# Nanobody variants against the ribonuclease VapC

Target, the bacterial ribonuclease VapC: MLIDAERTALDLDALIADDDEPAIAAITVAELGVGVEVATGRRKQARTAFLDDVVATLPIIDYDLDVARAHTRLLVAVRAAGRPRGAHDLLIAATALATGRIVVTSDRPGFDGLPGVTVRRPG

Starting nanobody, numbered sequentially along its chain: QLQLVESGGGLVQAGGSLRLSCTASGSPGIMGWFRQGPGKEREFVAVIRLKSGRTYYVDSVKGRFTISRDNAKNTLYLQMNSLKSEDTAVYYCAAAEYFLGPYDYWGKGTRVTVSS

Computed backbone of the complex, before any changes:
Amino acid sequence: MLIDAERTALDLDALIADDDEPAIAAITVAELGVGVEVATGRRKQARTAFLDDVVATLPIIDYDLDVARAHTRLLVAVRAAGRPRGAHDLLIAATALATGRIVVTSDRPGFDGLPGVTVRRPG
Amino acid sequence: QLQLVESGGGLVQAGGSLRLSCTASGSPGIMGWFRQGPGKEREFVAVIRLKSGRTYYVDSVKGRFTISRDNAKNTLYLQMNSLKSEDTAVYYCAAAEYFLGPYDYWGKGTRVTVSS
Repeated sequence: MLIDAERTALDLDALIADDDEPAIAAITVAELGVGVEVATGRRKQARTAFLDDVVATLPIIDYDLDVARAHTRLLVAVRAAGRPRGAHDLLIAATALATGRIVVTSDRPGFDGLPGVTVRRPG
Repeated sequence: QLQLVESGGGLVQAGGSLRLSCTASGSPGIMGWFRQGPGKEREFVAVIRLKSGRTYYVDSVKGRFTISRDNAKNTLYLQMNSLKSEDTAVYYCAAAEYFLGPYDYWGKGTRVTVSS
């Protein structure tokens, strides 16, 4: 499963117990990183510690050629449908397609209707 | 409101051992150990997933440090063996109320100094 961690309140402990191996897309690290950089004081420390936990405990899937090819298919489909999608949502979806993973997210509408993309809500 | 109290820090010679403890007042969703060395940024050290018991470590401490917990005492431990001067830091216990961060609750830290 590919976790949309920026938008998803998720029990990491429960995920690790599943048969599906949890992972995050590289773009999700950047999204969490924005949350760190715009924060100050104790909130920044809290978000930094969480990002460090995520990076240390979950596989991170790079944007490689397979992801890029899946991303092309999604961009063509979005253009054909005439419905704009968030650029980061398409990156996450492309990463999921390239690796045969399910997207786990609280933001299901951001992923609905993307060809070949399977979406589940957390737990 | 979670409160975290660390103990067990001190001065130790390289190659020695220390055991850190962290007692939590409440039921945290996640807990871990972090450290900050002199002039460095705070870094992840180890975490244990409270339900599964799975453990994760930063590469530099793998094989030397062991994280564990005692559910009955609501206490998190860090057994530190084969200590190196690079392990000199203030060690922090941290927790989040939610199962998926952020780490909002921190202890005051316990100092570990490793002498050569």

All structures and effects on binding described here were computed, not measured.

## The binder's CDR3 loop and CDR2 region

The first mutant, F99K, scored far below the starting nanobody, which remained the template. Binder Phe99 had only grazed target Leu10 and Leu12, yet with lysine there, no reliable complex was predicted. Such light contacts did not explain so large a loss.

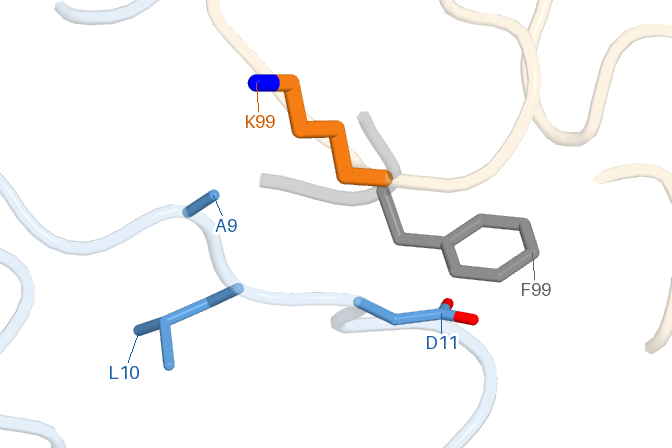
F99K near target Ala9, Leu10 and Asp11, with the old side chain in gray, the new one in orange and target residues in blue. In every panel, a dashed line is a polar contact in that particular model; the description keeps to bonds found in a majority of the models.

With R49N/R54L, computed binding went down sharply. Binder Arg49 had formed a salt bridge with Asp53 and a hydrogen bond to Thr57, both on a target helix, whereas binder Arg54 had no steady partner. The mutant could not be placed with confidence. Asparagine is shorter than arginine and uncharged, so losing the salt bridge was a plausible cause, although the changes were not separated.

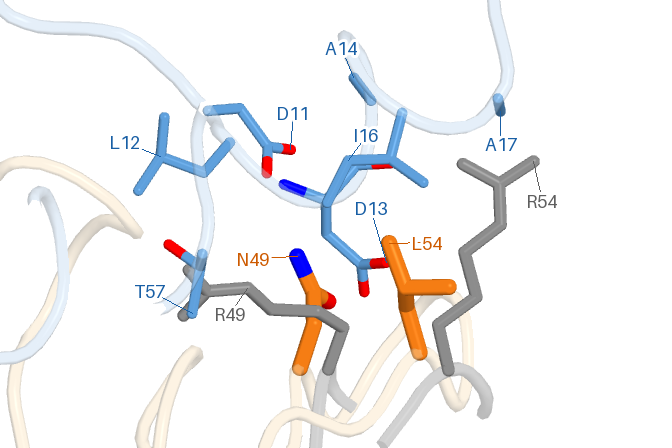
R49N/R54L laid onto the template's pose, near target Asp13, Ile16 and Thr57.

R49G/L50D also underperformed badly in silico. Glycine removed the side chain that had reached target Asp53 and Thr57, and aspartate replaced binder Leu50, which had made no lasting contact. No convincing pose emerged. Both changes made the binder more negative near an acidic surface, and either could have done harm.

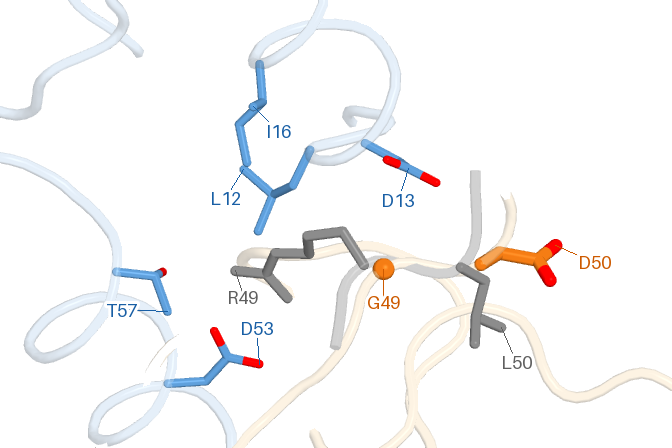
R49G/L50D laid onto the template's pose, near target Asp13, Asp53 and Thr57.

Y98E/L100F outperformed the template in silico and replaced it. Binder Leu100 had rested against target Ala9, Leu10, Leu12 and Phe50. Phe100 kept the last three and the backbone hydrogen bond with Leu10, while also reaching target Ala5 and Val54. Binder position 98 had no steady contact before or after. The larger ring probably filled this hydrophobic patch better, though a contribution from Glu98 could not be excluded.

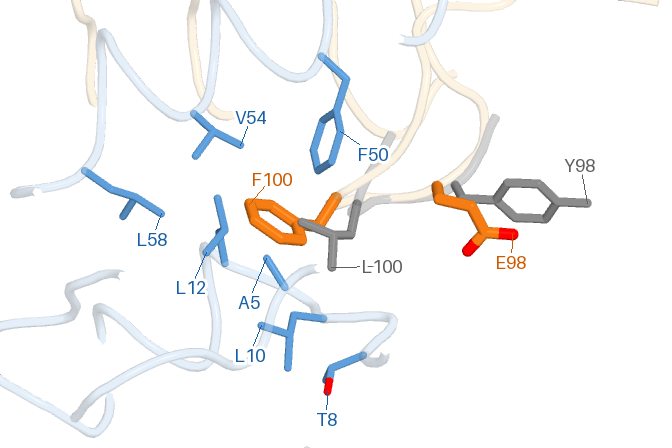
Y98E/L100F with target Ala5, Leu10, Leu12, Phe50 and Val54.

S52R/F99K was inferior to the new template by the score. Binder Ser52 had hydrogen-bonded to target Asp13 through both backbone and side chain. Arg52 kept the backbone bond but traded the other for packing against Asp13 and a bond to the backbone of target Ile16. Binder Lys99 lay against target Asp11, as Phe99 had, and binder Phe44 gained contact with target Thr57. The lost serine bond may have mattered, but F99K had already been unfavorable alone.

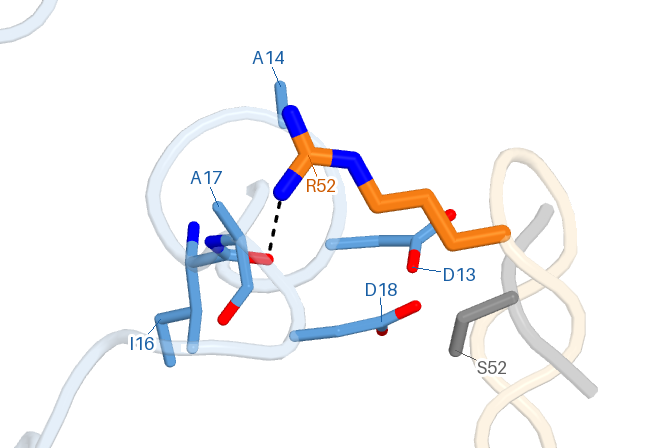
The S52R change with target Asp13, Ile16 and Asp18.

## The target's helix face and neighboring loop

Y103F was computed to be highly unfavorable. Binder Tyr103 had lain across target Ala49, Phe50 and Asp53, with a backbone hydrogen bond to Ala46 and a side-chain one to Asp53. Phenylalanine lacks only the hydroxyl, yet the mutant had no dependable pose, which suggested that the bond to Asp53 helped anchor the loop.

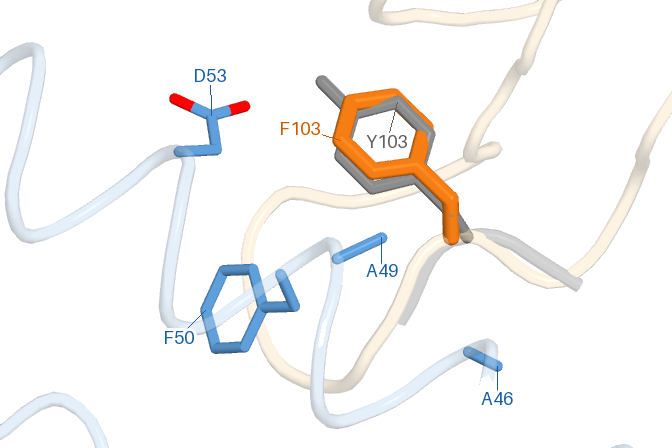
Y103F laid onto the template's pose, with target Ala46, Ala49, Phe50 and Asp53.

Computed binding fell steeply with R54V as well. In this template, binder Arg54 leaned on Ile16 in a target loop, and with valine the complex could no longer be modelled reliably. The short, branched side chain may have lacked the reach, or the positive charge, to suit this acidic stretch.

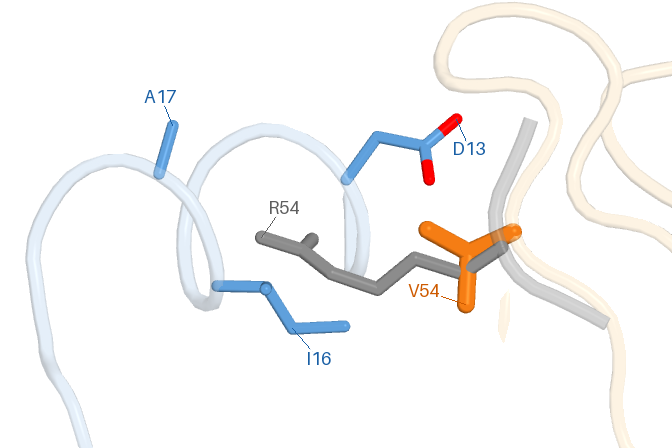
R54V laid onto the template's pose, near target Asp13, Ile16 and Ala17.

## The hydrophobic patch and its surroundings

F100I/G101L scored far below the template. Binder Phe100 had occupied the hydrophobic patch, while Gly101 just brushed target Phe50. The mutant found no well-defined position on the target. Isoleucine may have fitted the patch poorly, or leucine may have crowded the loop where glycine took up little room.

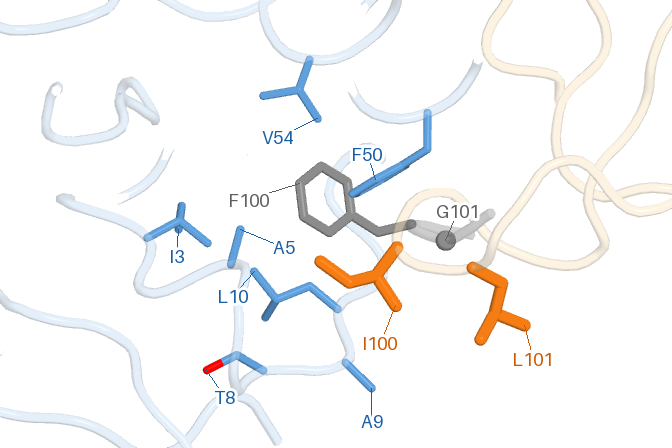
F100I/G101L with target Ala5, Leu10, Phe50 and Val54.

F100M left computed binding essentially unchanged, and Phe100 was retained. Binder Met100 touched target Ala9 and Leu10, giving up the ring's other contacts and the backbone bond, while binder Arg54 gained a hydrogen bond to the backbone of target Ile16. That bond may have compensated, and an aromatic ring was apparently not essential here.

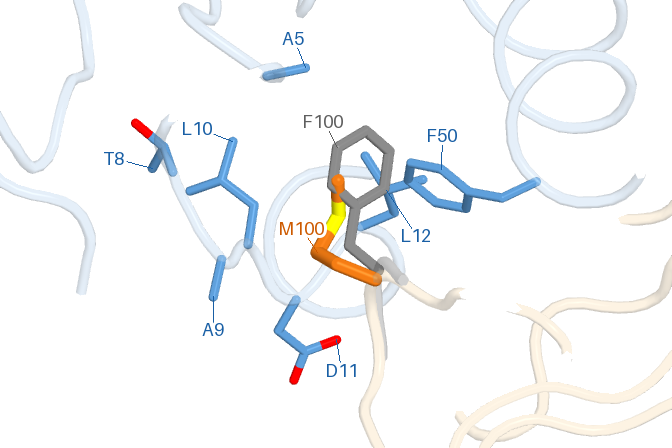
F100M with target Ala9, Leu10, Leu12 and Phe50.

I30T/E98K was superior by the score and became the template. Binder Thr30 lost the faint contact that Ile30 had made with target Asp53, and binder Lys98 only skimmed target Leu10. Nearby, binder Phe99 gained packing against target Asp13, and Phe100 exchanged its packing on target Leu10 for Ile3. Direct contacts explained little, although replacing a negative charge with a positive one might have suited the acidic target surface.

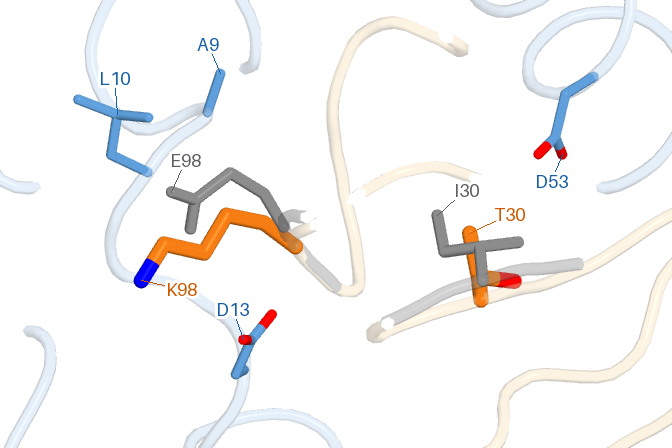
I30T/E98K with target Ala9, Leu10, Asp13 and Asp53.

F100L/Y103F underperformed this template by a wide margin in silico. Binder Phe100 had contacted target Ile3, Ala5, Leu12, Phe50, Val54 and Leu58, whereas leucine reached only Leu10 and Phe50, with a backbone bond to the former. Binder Phe103 stayed on the helix but lost the hydrogen bond to target Asp53. New contacts from binder Lys98 and Phe99 around target Leu10 did not make up the difference. The result agreed with that of Y103F alone, leaving leucine's share uncertain.

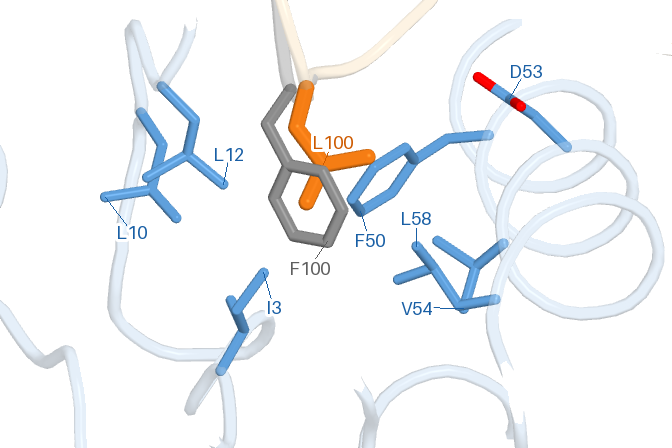
The F100L change with target Ile3, Leu10, Leu12, Phe50, Val54 and Leu58.

## Along the target helix and around target Asp13

Y56Q scored about level with the template and was not carried forward. Like binder Tyr56, glutamine packed against target Thr57, and it added a hydrogen bond to that residue's backbone. Further contacts appeared elsewhere, including binder Phe44 with target Asp52, but brought no net predicted benefit.

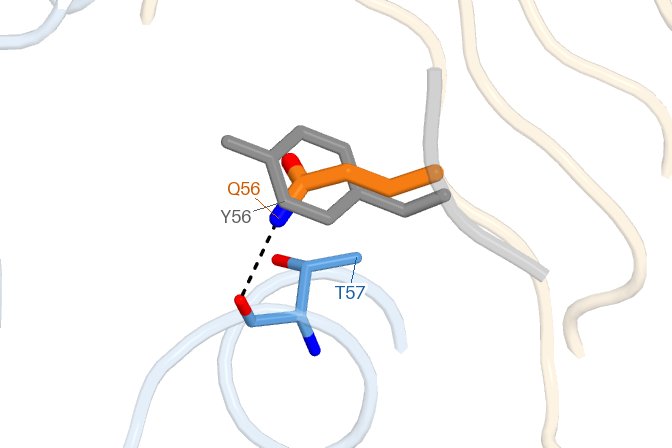
Y56Q beside target Thr57.

For K98W/Y103L, computed binding went down drastically, and no trustworthy pose remained. Leucine could supply neither the ring nor the hydroxyl that binder Tyr103 had presented to the target helix, consistent with the earlier losses at that position. Tryptophan also removed the charge of binder Lys98, which had lightly touched target Leu10, so it may have added to the damage.

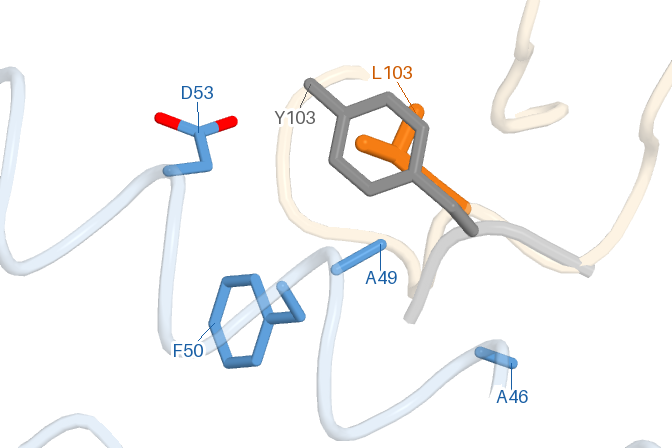
The Y103L change laid onto the template's pose, with target Ala46, Ala49, Phe50 and Asp53.

F99R scored above the template and took its place. Binder Phe99 had simply packed against target Asp13 and Ile16. Arginine preserved that packing and added a salt bridge with Asp13, hydrogen bonds to the backbones of both residues, and a bond from its own backbone to Asp13. Binder Lys98 settled against target Leu10, while Phe100 gained target Ile16 and lost Ala5 and Val54. Because lysine at position 99 had fared poorly, albeit in earlier templates, arginine's capacity for several hydrogen bonds seemed a better explanation than charge alone.

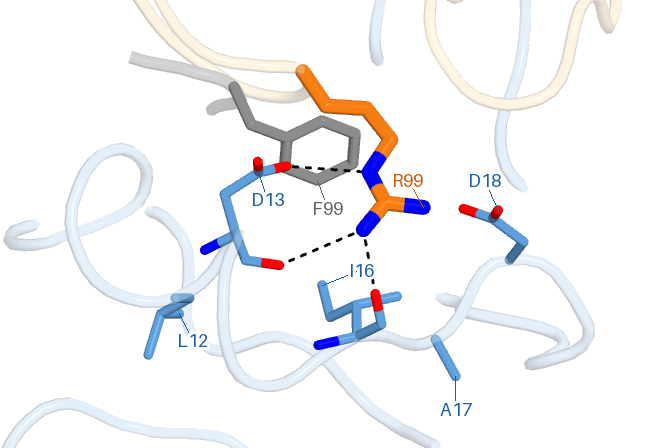
F99R with target Leu12, Asp13, Ile16 and Asp18.

G101A was computed to be neutral, so glycine stayed. Binder Ala101 kept the glancing contact with target Phe50 and made another with Leu10. There seemed to be room for a methyl group, but little to gain from it.

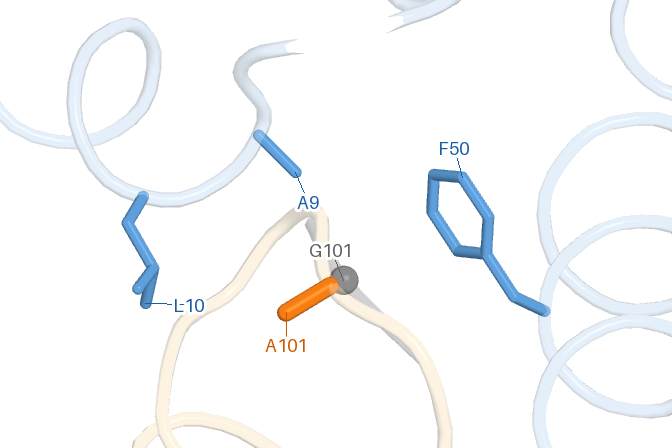
G101A with target Ala9, Leu10 and Phe50.

P102Y/D104M roughly matched the template in silico and was not adopted. Binder Pro102 had rested on target Ala46, and tyrosine extended this contact to Arg47 and Phe50. Binder position 104 remained at the fringe of target Arg42 and Ala46. Meanwhile, binder Lys98 lost its packing against target Leu10, as did Phe100 against target Ile16 and Phe50, which may have cancelled any gain.

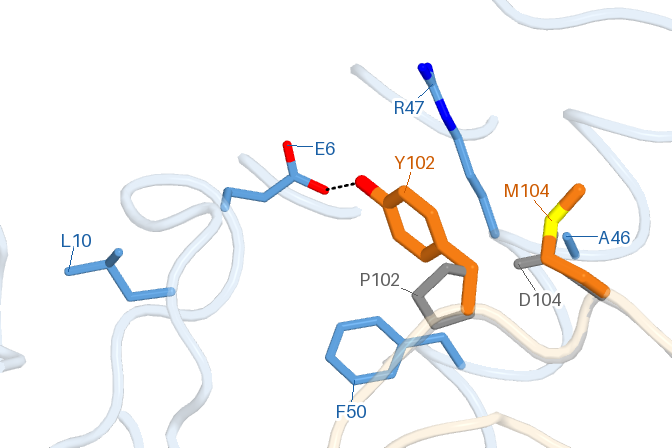
P102Y/D104M with target Leu10, Ala46, Arg47 and Phe50.

## The interface as a whole

The best design carried I30T/Y98K/F99R/L100F and scored far above the starting nanobody, with a confidently predicted interface.

Its sequence: QLQLVESGGGLVQAGGSLRLSCTASGSPGTMGWFRQGPGKEREFVAVIRLKSGRTYYVDSVKGRFTISRDNAKNTLYLQMNSLKSEDTAVYYCAAAEKRFGPYDYWGKGTRVTVSS

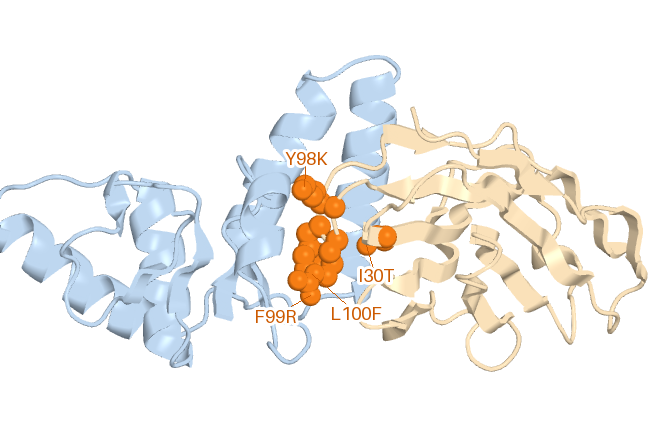
The final complex, with the target in pale blue, the binder in pale orange and side chains that differ from the start as orange spheres.

The predictions favored a binder that held target Asp53 with both a salt bridge from Arg49 and a hydrogen bond from Tyr103, while binder Phe34, Phe44, Pro102 and Trp106 packed along the same helix. Binder position 100 called for a large hydrophobic side chain near target Phe50, with phenylalanine and methionine scoring alike. Against the target stretch from Asp13 to Asp18, the predictions favored arginine at binder positions 99 and 54. Binder Thr30 and Lys98 were supported only as a pair, and positions 56, 101, 102 and 104 tolerated some changes without benefit.

The changes to avoid, by these predictions, were removal of the Tyr103 hydroxyl, lysine at position 99 and valine at position 54. Replacing Arg49, or putting a bulky residue at position 101, also looked unfavorable, though each was tested only alongside another change.